The target was GMP synthase [glutamine-hydrolyzing] subunit A from Methanosarcina mazei.

Target sequence: MRELKILVVNNYGQFCHLIHRTVRDLDMDTKIIPNVTPIEEILAEEPDGLILSGGPEMERAGLCFDYVREIDVPILGICLGHQAIALAYGGHVHAGKKGGYAEIEVEVLEEDDILRGLGPKTTVWASHADEVAILPDGFIHLARSDVCEIEAMRHPTKPIYGVQWHPEVSHTKKGEELLMNFFEVCDLY

Starting binder sequence: MKLSKGMTAKEAKEVLEEFIDDVELTDDQRALFENMLESVEEMEEEGIVDIEDFNELVIKEIKKVQQ

The predicted pose of the binder on its target:
Amino acid sequence: MRELKILVVNNYGQFCHLIHRTVRDLDMDTKIIPNVTPIEEILAEEPDGLILSGGPEMERAGLCFDYVREIDVPILGICLGHQAIALAYGGHVHAGKKGGYAEIEVEVLEEDDILRGLGPKTTVWASHADEVAILPDGFIHLARSDVCEIEAMRHPTKPIYGVQWHPEVSHTKKGEELLMNFFEVCDLY
Amino acid sequence: MKLSKGMTAKEAKEVLEEFIDDVELTDDQRALFENMLESVEEMEEEGIVDIEDFNELVIKEIKKVQQ
């Protein structure tokens, strides 16, 4: 796999720098950018992919809705980023009944693309109060858990993916494998 | 513990280390604070100076445990 340029969009989550560290340690050219970076500046970087970080508040997601609608490269949304993708495409987000906290077992429903090799079940680390309640029309449901029905999803035709858990933290044992799968999508796109 | 939004990465690291060492945490709580500690260690290594948003989240999570 060639060295890809991966931009990490900062939504002010506590683990944004762990996303950056993990992408860097997997031998990619990467940096963190503000979520108010104009699209023309992002395009001028000629990125191979974007990763949208978690964050405390959807109201502070900046231009992420525009990024997911308008930028034609693979996009992975993590936690709040996953929820922003759902909202951008007409889904619905609400407060979860109990949320997802700490170690959770996730059932992989579709192993193609980013979840390849993680199924049929994988253990992840989660930290979220809100969840995607309604998939956008046409999106493919990739994973679920007993605490969160829509743990992962993808756009029907574009390489746009969301995961509700945190692949960037050490407690998610196959987090690097998920990121390498996303990089393969970026490399082939 | 010197909790403030203005903590440097070094100060926030010390707060998290002391909290993890001194407070009885569940396994789930401990994992959360250990992940936040790893994050601030990365920020310190990179020389990041403005971590106010991170500090707000640390303070919020500490207060949840103390309530």

All structures and outcomes here were computed, with each verdict resting on a prediction model's score for the interface rather than on an experiment.

The first design made the change E38M in the binder's second helix. E38 had rested against the target's L18, formed a salt bridge with R21 and hydrogen bonded to S170. Computed binding went down. Methionine kept only the L18 contact, and elsewhere the binder's I48 met the target's H17 while M36 left the target's F15. Losing the acid's polar interactions was the likely cost, and the starting binder remained the working design.

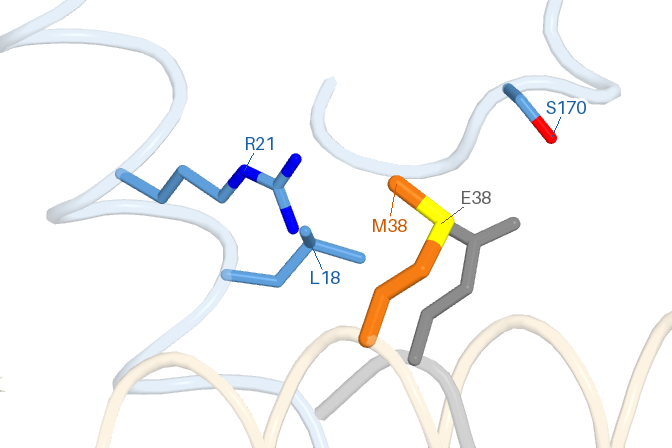
E38M beside the target's L18, R21 and S170, with the old side chain in gray, the new one in orange and target residues in blue. Throughout, dashed lines are the polar contacts of just the one model drawn; the text follows the consensus of the predictions, so the two can differ.

V49T altered the loop between the binder's second and third helices, where V49 had no consistent contact with the target. This design was superior by the score and became the working design. Threonine made no lasting contact either, and the binder's L57 lost touch with the target's G13, so the contacts did not explain the gain. A polar side chain of similar shape may simply have suited the loop better.

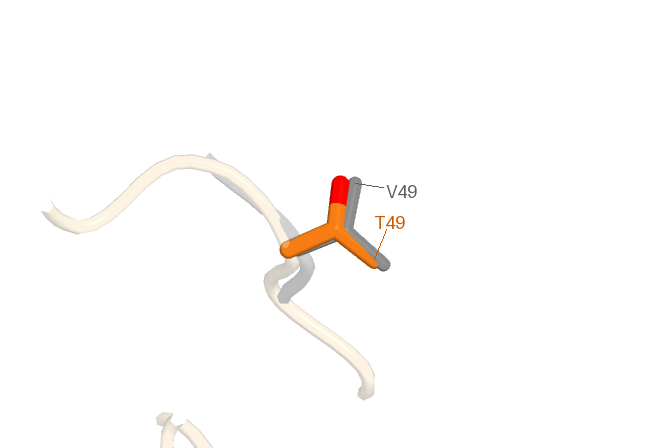
V49T, with no target residue near enough to be drawn.

Next door, I48T replaced an isoleucine that lay against the target's H17. The model saw essentially no difference, and the change was not kept. Threonine only grazed H17, which suggested that this contact contributed little.

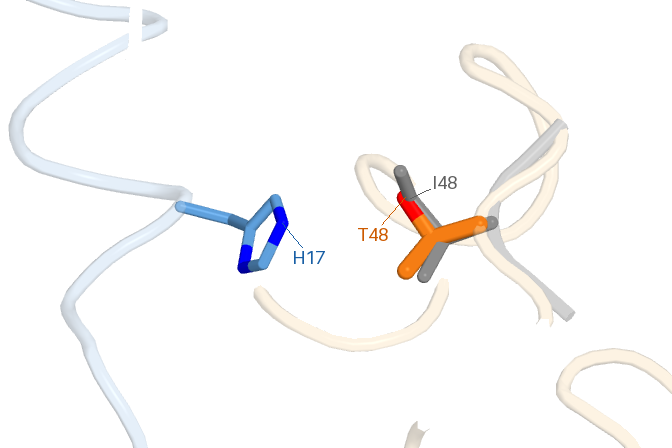
I48T and the target's H17.

S39W put a large aromatic ring on the second helix, where S39 had hydrogen bonded to the backbone of the target's Q14 and touched L18. The design was predicted to bind much more weakly, and the model could not place it with confidence. A serine that reaches the target's backbone sits very close to the surface, probably leaving no room for tryptophan.

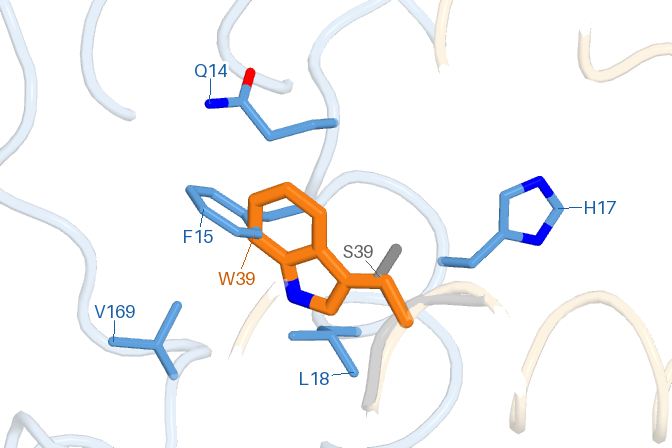
S39W laid onto the earlier design's pose, among the target's Q14, F15, H17, L18 and V169.

S39R exchanged the same serine, with its Q14 hydrogen bond and L18 contact, for a long, flexible, positive side chain. Computed binding fell sharply, again without a reliable pose. Arginine can donate hydrogen bonds, but presumably could not do so within the space that serine occupied.

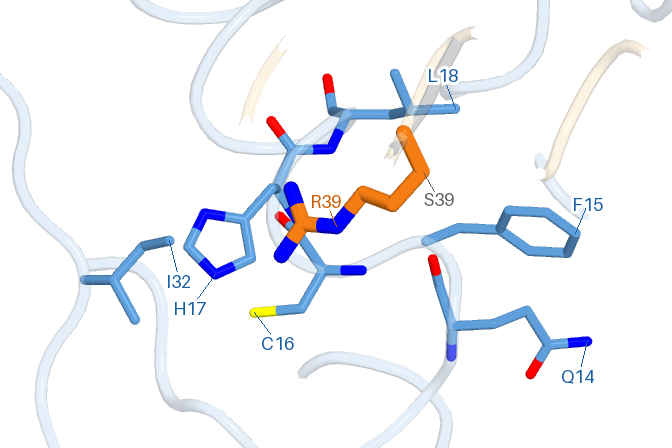
S39R laid onto the earlier design's pose, among the target's Q14, F15, C16, H17, L18 and I32.

E46D shortened a glutamate near the end of the second helix that hydrogen bonded to the target's H17 and H20 and paired with R24. By the model, this design was less likely to bind, and it was set aside. Aspartate barely reached any of those residues. The charge was the same, so the shorter reach seemed to be the trouble in this setting.

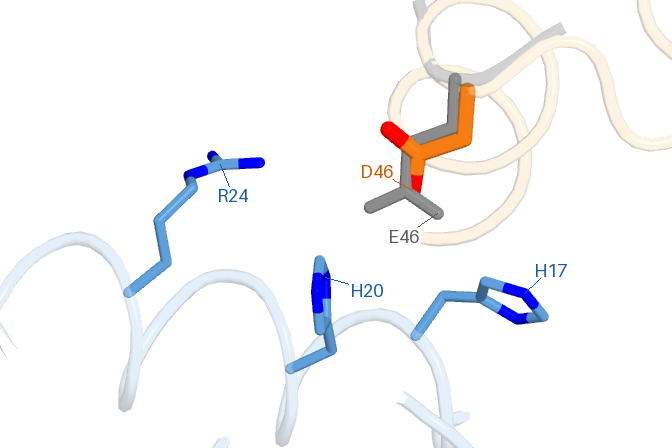
E46D with the target's H17, H20 and R24.

With S39D, a small acid took the place of the serine that met the target's Q14 backbone and L18. The result was far inferior by the score, and no dependable pose emerged. Aspartate is only modestly larger, but it cannot ordinarily donate the hydroxyl's hydrogen bond, and its charge would be costly to bury. Taken together, the substitutions here pointed to a tight site needing a small, neutral hydrogen-bonding group.

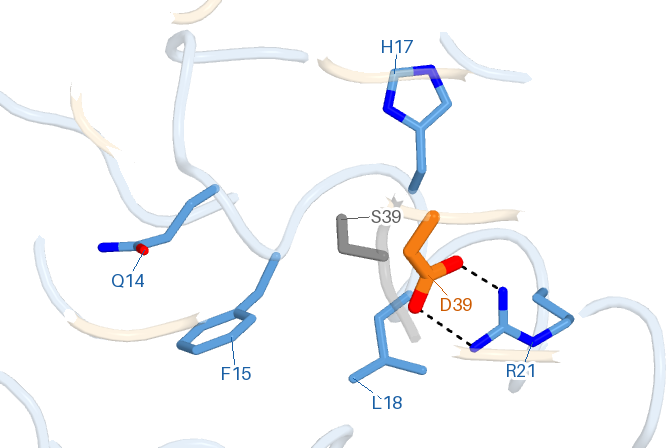
S39D among the target's Q14, F15, H17, L18 and R21.

E38Y offered a ring and a hydroxyl in place of the glutamate that engaged the target's L18, R21 and S170. Predicted binding weakened. Tyrosine only brushed L18 and S170 and made no salt bridge. The binder's L57 regained the target's G13, but L32 came away from W125 and M36 from F15. As with methionine, removing the negative charge next to R21 was a plausible cause.

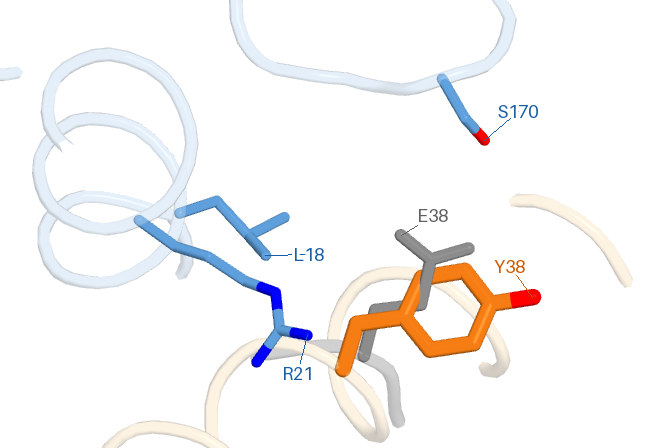
E38Y beside the target's L18, R21 and S170.

E42K reversed a charge one turn along the helix, where E42 lay against the target's H17 and R21 and formed a salt bridge with R24. The model rated this design much less likely to bind. The binder adopted a different pose, with K42 against the target's Y101. Repulsion from the target's arginines probably disfavored the original arrangement.

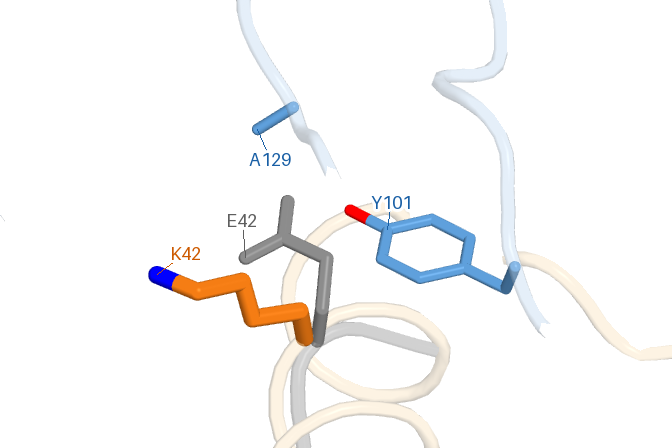
E42K near the target's Y101 and A129, with the old binder laid onto the new pose.

M43Y replaced a second-helix methionine that leaned on the target's H17. Computed binding dropped steeply. Tyrosine still touched H17, but the binder's M36 lost both Q14 and F15 on the target. The stiff, bulky ring may have kept the helix from seating closely, although the contacts gave only a partial account of so large a fall.

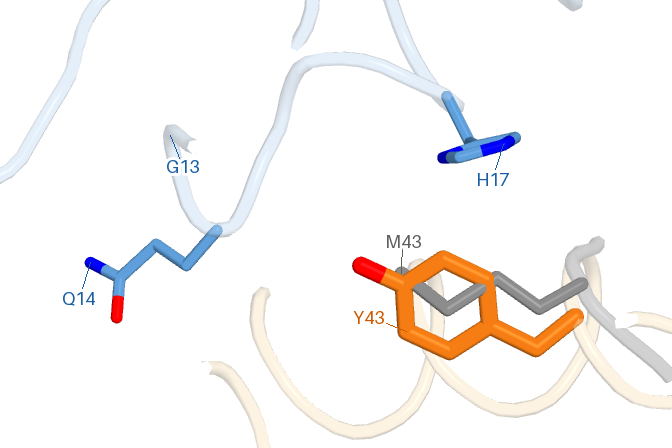
M43Y with the target's G13, Q14 and H17.

E42V substituted a small hydrophobic residue for the glutamate that touched the target's H17 and R21 and paired with R24. The score was about level, and the working design stayed as it was. Valine kept the H17 and R21 contacts without the salt bridge. Around it, the binder's E45 took over the pairing with R21 from E38, E38 hydrogen bonded to the target's S170 backbone, N35 settled against H171, and E46 lost its bond to H20. Position 42 apparently did not need a negative charge, perhaps because neighboring acids could serve the arginines.

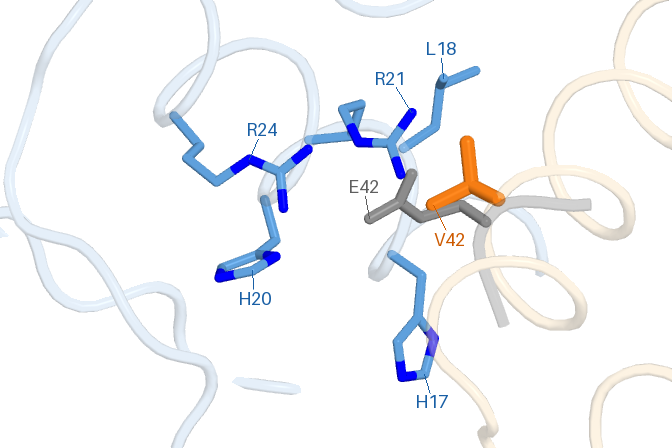
E42V among the target's H17, L18, H20, R21 and R24.

Earlier in the second helix, A31L enlarged an alanine that touched the target's H171. Predicted binding hardly moved, and the change was left behind. Leucine reached the target's E103 and W125 as well as H171, but the binder's N35 lost its hydrogen bond to H171. The extra packing and the lost bond may have cancelled out.

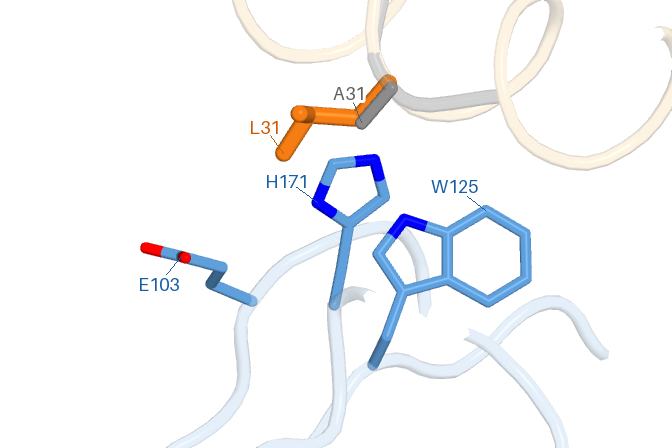
A31L with the target's E103, W125 and H171.

E38D trimmed one methylene from the glutamate that contacted the target's L18, R21 and S170. This design was predicted to bind more tightly and became the working design, now carrying T49 and D38. Aspartate preserved the L18 contact and the R21 salt bridge while giving up the S170 hydrogen bond. That suggested that charge, more than the S170 bond, was what methionine and tyrosine had lacked. No new contact accounted for the gain, though a shorter side chain may lose less freedom on binding.

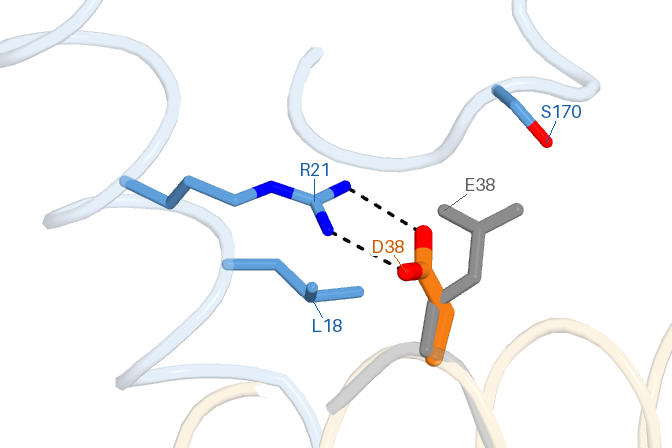
E38D beside the target's L18, R21 and S170.

N35Q lengthened a second-helix asparagine that nestled against the target's F15 and V169 and hydrogen bonded to H171. It proved far inferior by the score, and the model found no convincing placement. Since the amide was unchanged, the likely problem was geometric, with the extra methylene crowding the site or carrying the amide past its partner.

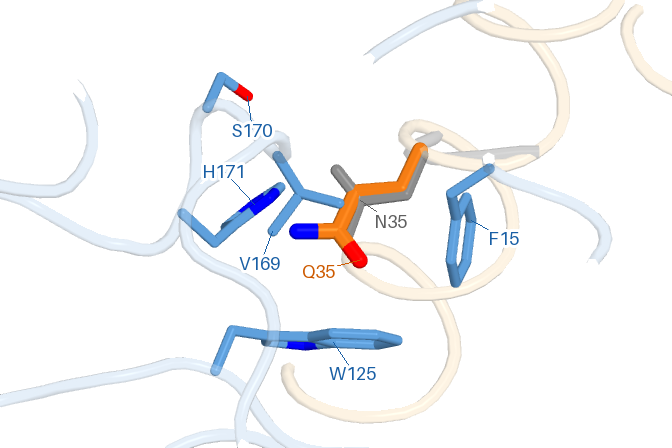
N35Q laid onto the earlier design's pose, among the target's F15, W125, V169, S170 and H171.

The next design combined D28N, N35Q and D53E. In the second helix, D28 had touched the target's A102, and N35 had engaged F15, V169 and H171. In the third, D53 had rested on the target's Y12 and paired with R60. Computed binding went down a long way, and the pose was again uncertain. N35Q had done as much alone and could account for the result, so little could be learned about the other two changes.

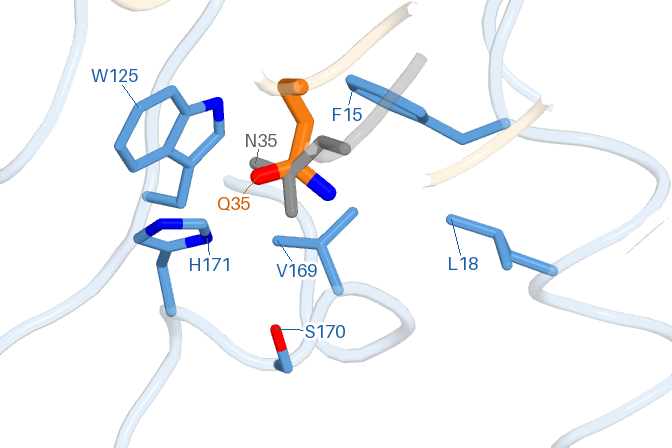
N35Q among the target's F15, L18, W125, V169, S170 and H171.

E46D was then tried with D38 in place, once more shortening the glutamate that bonded to the target's H17 and H20 and paired with R24. This time the design was about as likely to bind, by the model, and the working design was retained. Aspartate lost the histidine hydrogen bonds but held the R24 salt bridge, which it had not managed before. That may explain why it was tolerated here.

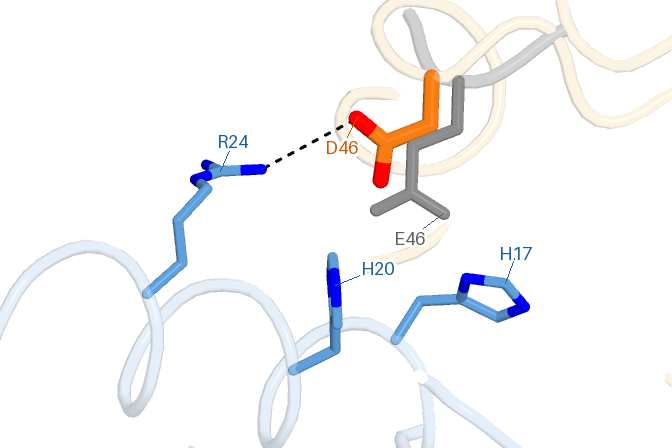
E46D, in the binder carrying D38, with the target's H17, H20 and R24.

Another design joined D28N, E42V and E46D. D28 had touched the target's A102, E42 had contacted H17, R21 and R24, and E46 had bonded to H17, H20 and R24. Computed binding went up, and all three changes entered the working design. N28 stayed against A102, V42 lay on H17 and R21, and D46 formed salt bridges with both R21 and R24. The binder's E45 also paired with R21, and L57 returned to the target's G13. Valine may have left room for the nearby acids to gather around the arginines. However, E42V and E46D had each been neutral when last tried alone and D28N was never isolated, so no single change could take the credit.

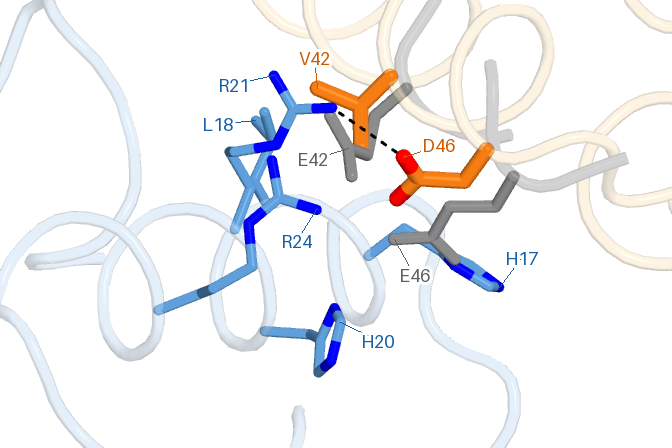
E42V and E46D among the target's H17, L18, H20, R21 and R24.

That design was the best overall. With D28N, E38D, E42V, E46D and V49T, it was predicted to bind far more tightly than the starting binder, and its interface was modelled with confidence.

Final binder sequence: MKLSKGMTAKEAKEVLEEFIDDVELTDNQRALFENMLDSVEVMEEDGITDIEDFNELVIKEIKKVQQ

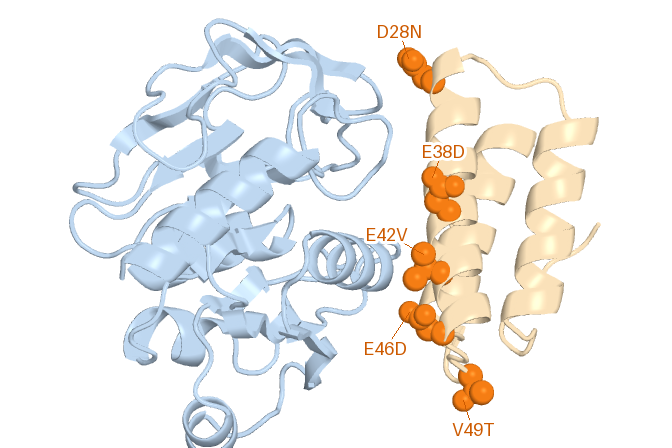
The whole final complex, with the target in pale blue, the binder in pale orange and the side chains that differ from the start as orange spheres.

For this target, the predictions favored a closely seated second helix with small polar residues at its center. The binder's S39, bonded to the target's Q14 backbone, and N35, fitted against F15, V169 and H171, tolerated none of the replacements tried. Around them, the binder's L32 covered the target's W125, M36 lay on Q14 and F15, M43 met H17, and E34 hydrogen bonded to H171. From the third helix, F54 and L57 packed around the target's Q14 and D53 paired with R60, though these positions were never tested individually.

Near the target's R21 and R24, the model preferred acids, with room for a small hydrophobic residue at binder position 42. Aspartate did best at 38, even though in the final complex it kept only its L18 contact and the salt bridges came from E45 and D46. The acceptable length of the acid at 46 depended on the rest of the binder, and threonine was favored over valine at loop position 49. The predictions argued against bulk or charge at 39, a longer amide at 35, tyrosine at 43, large neutral residues at 38 and a positive charge at 42.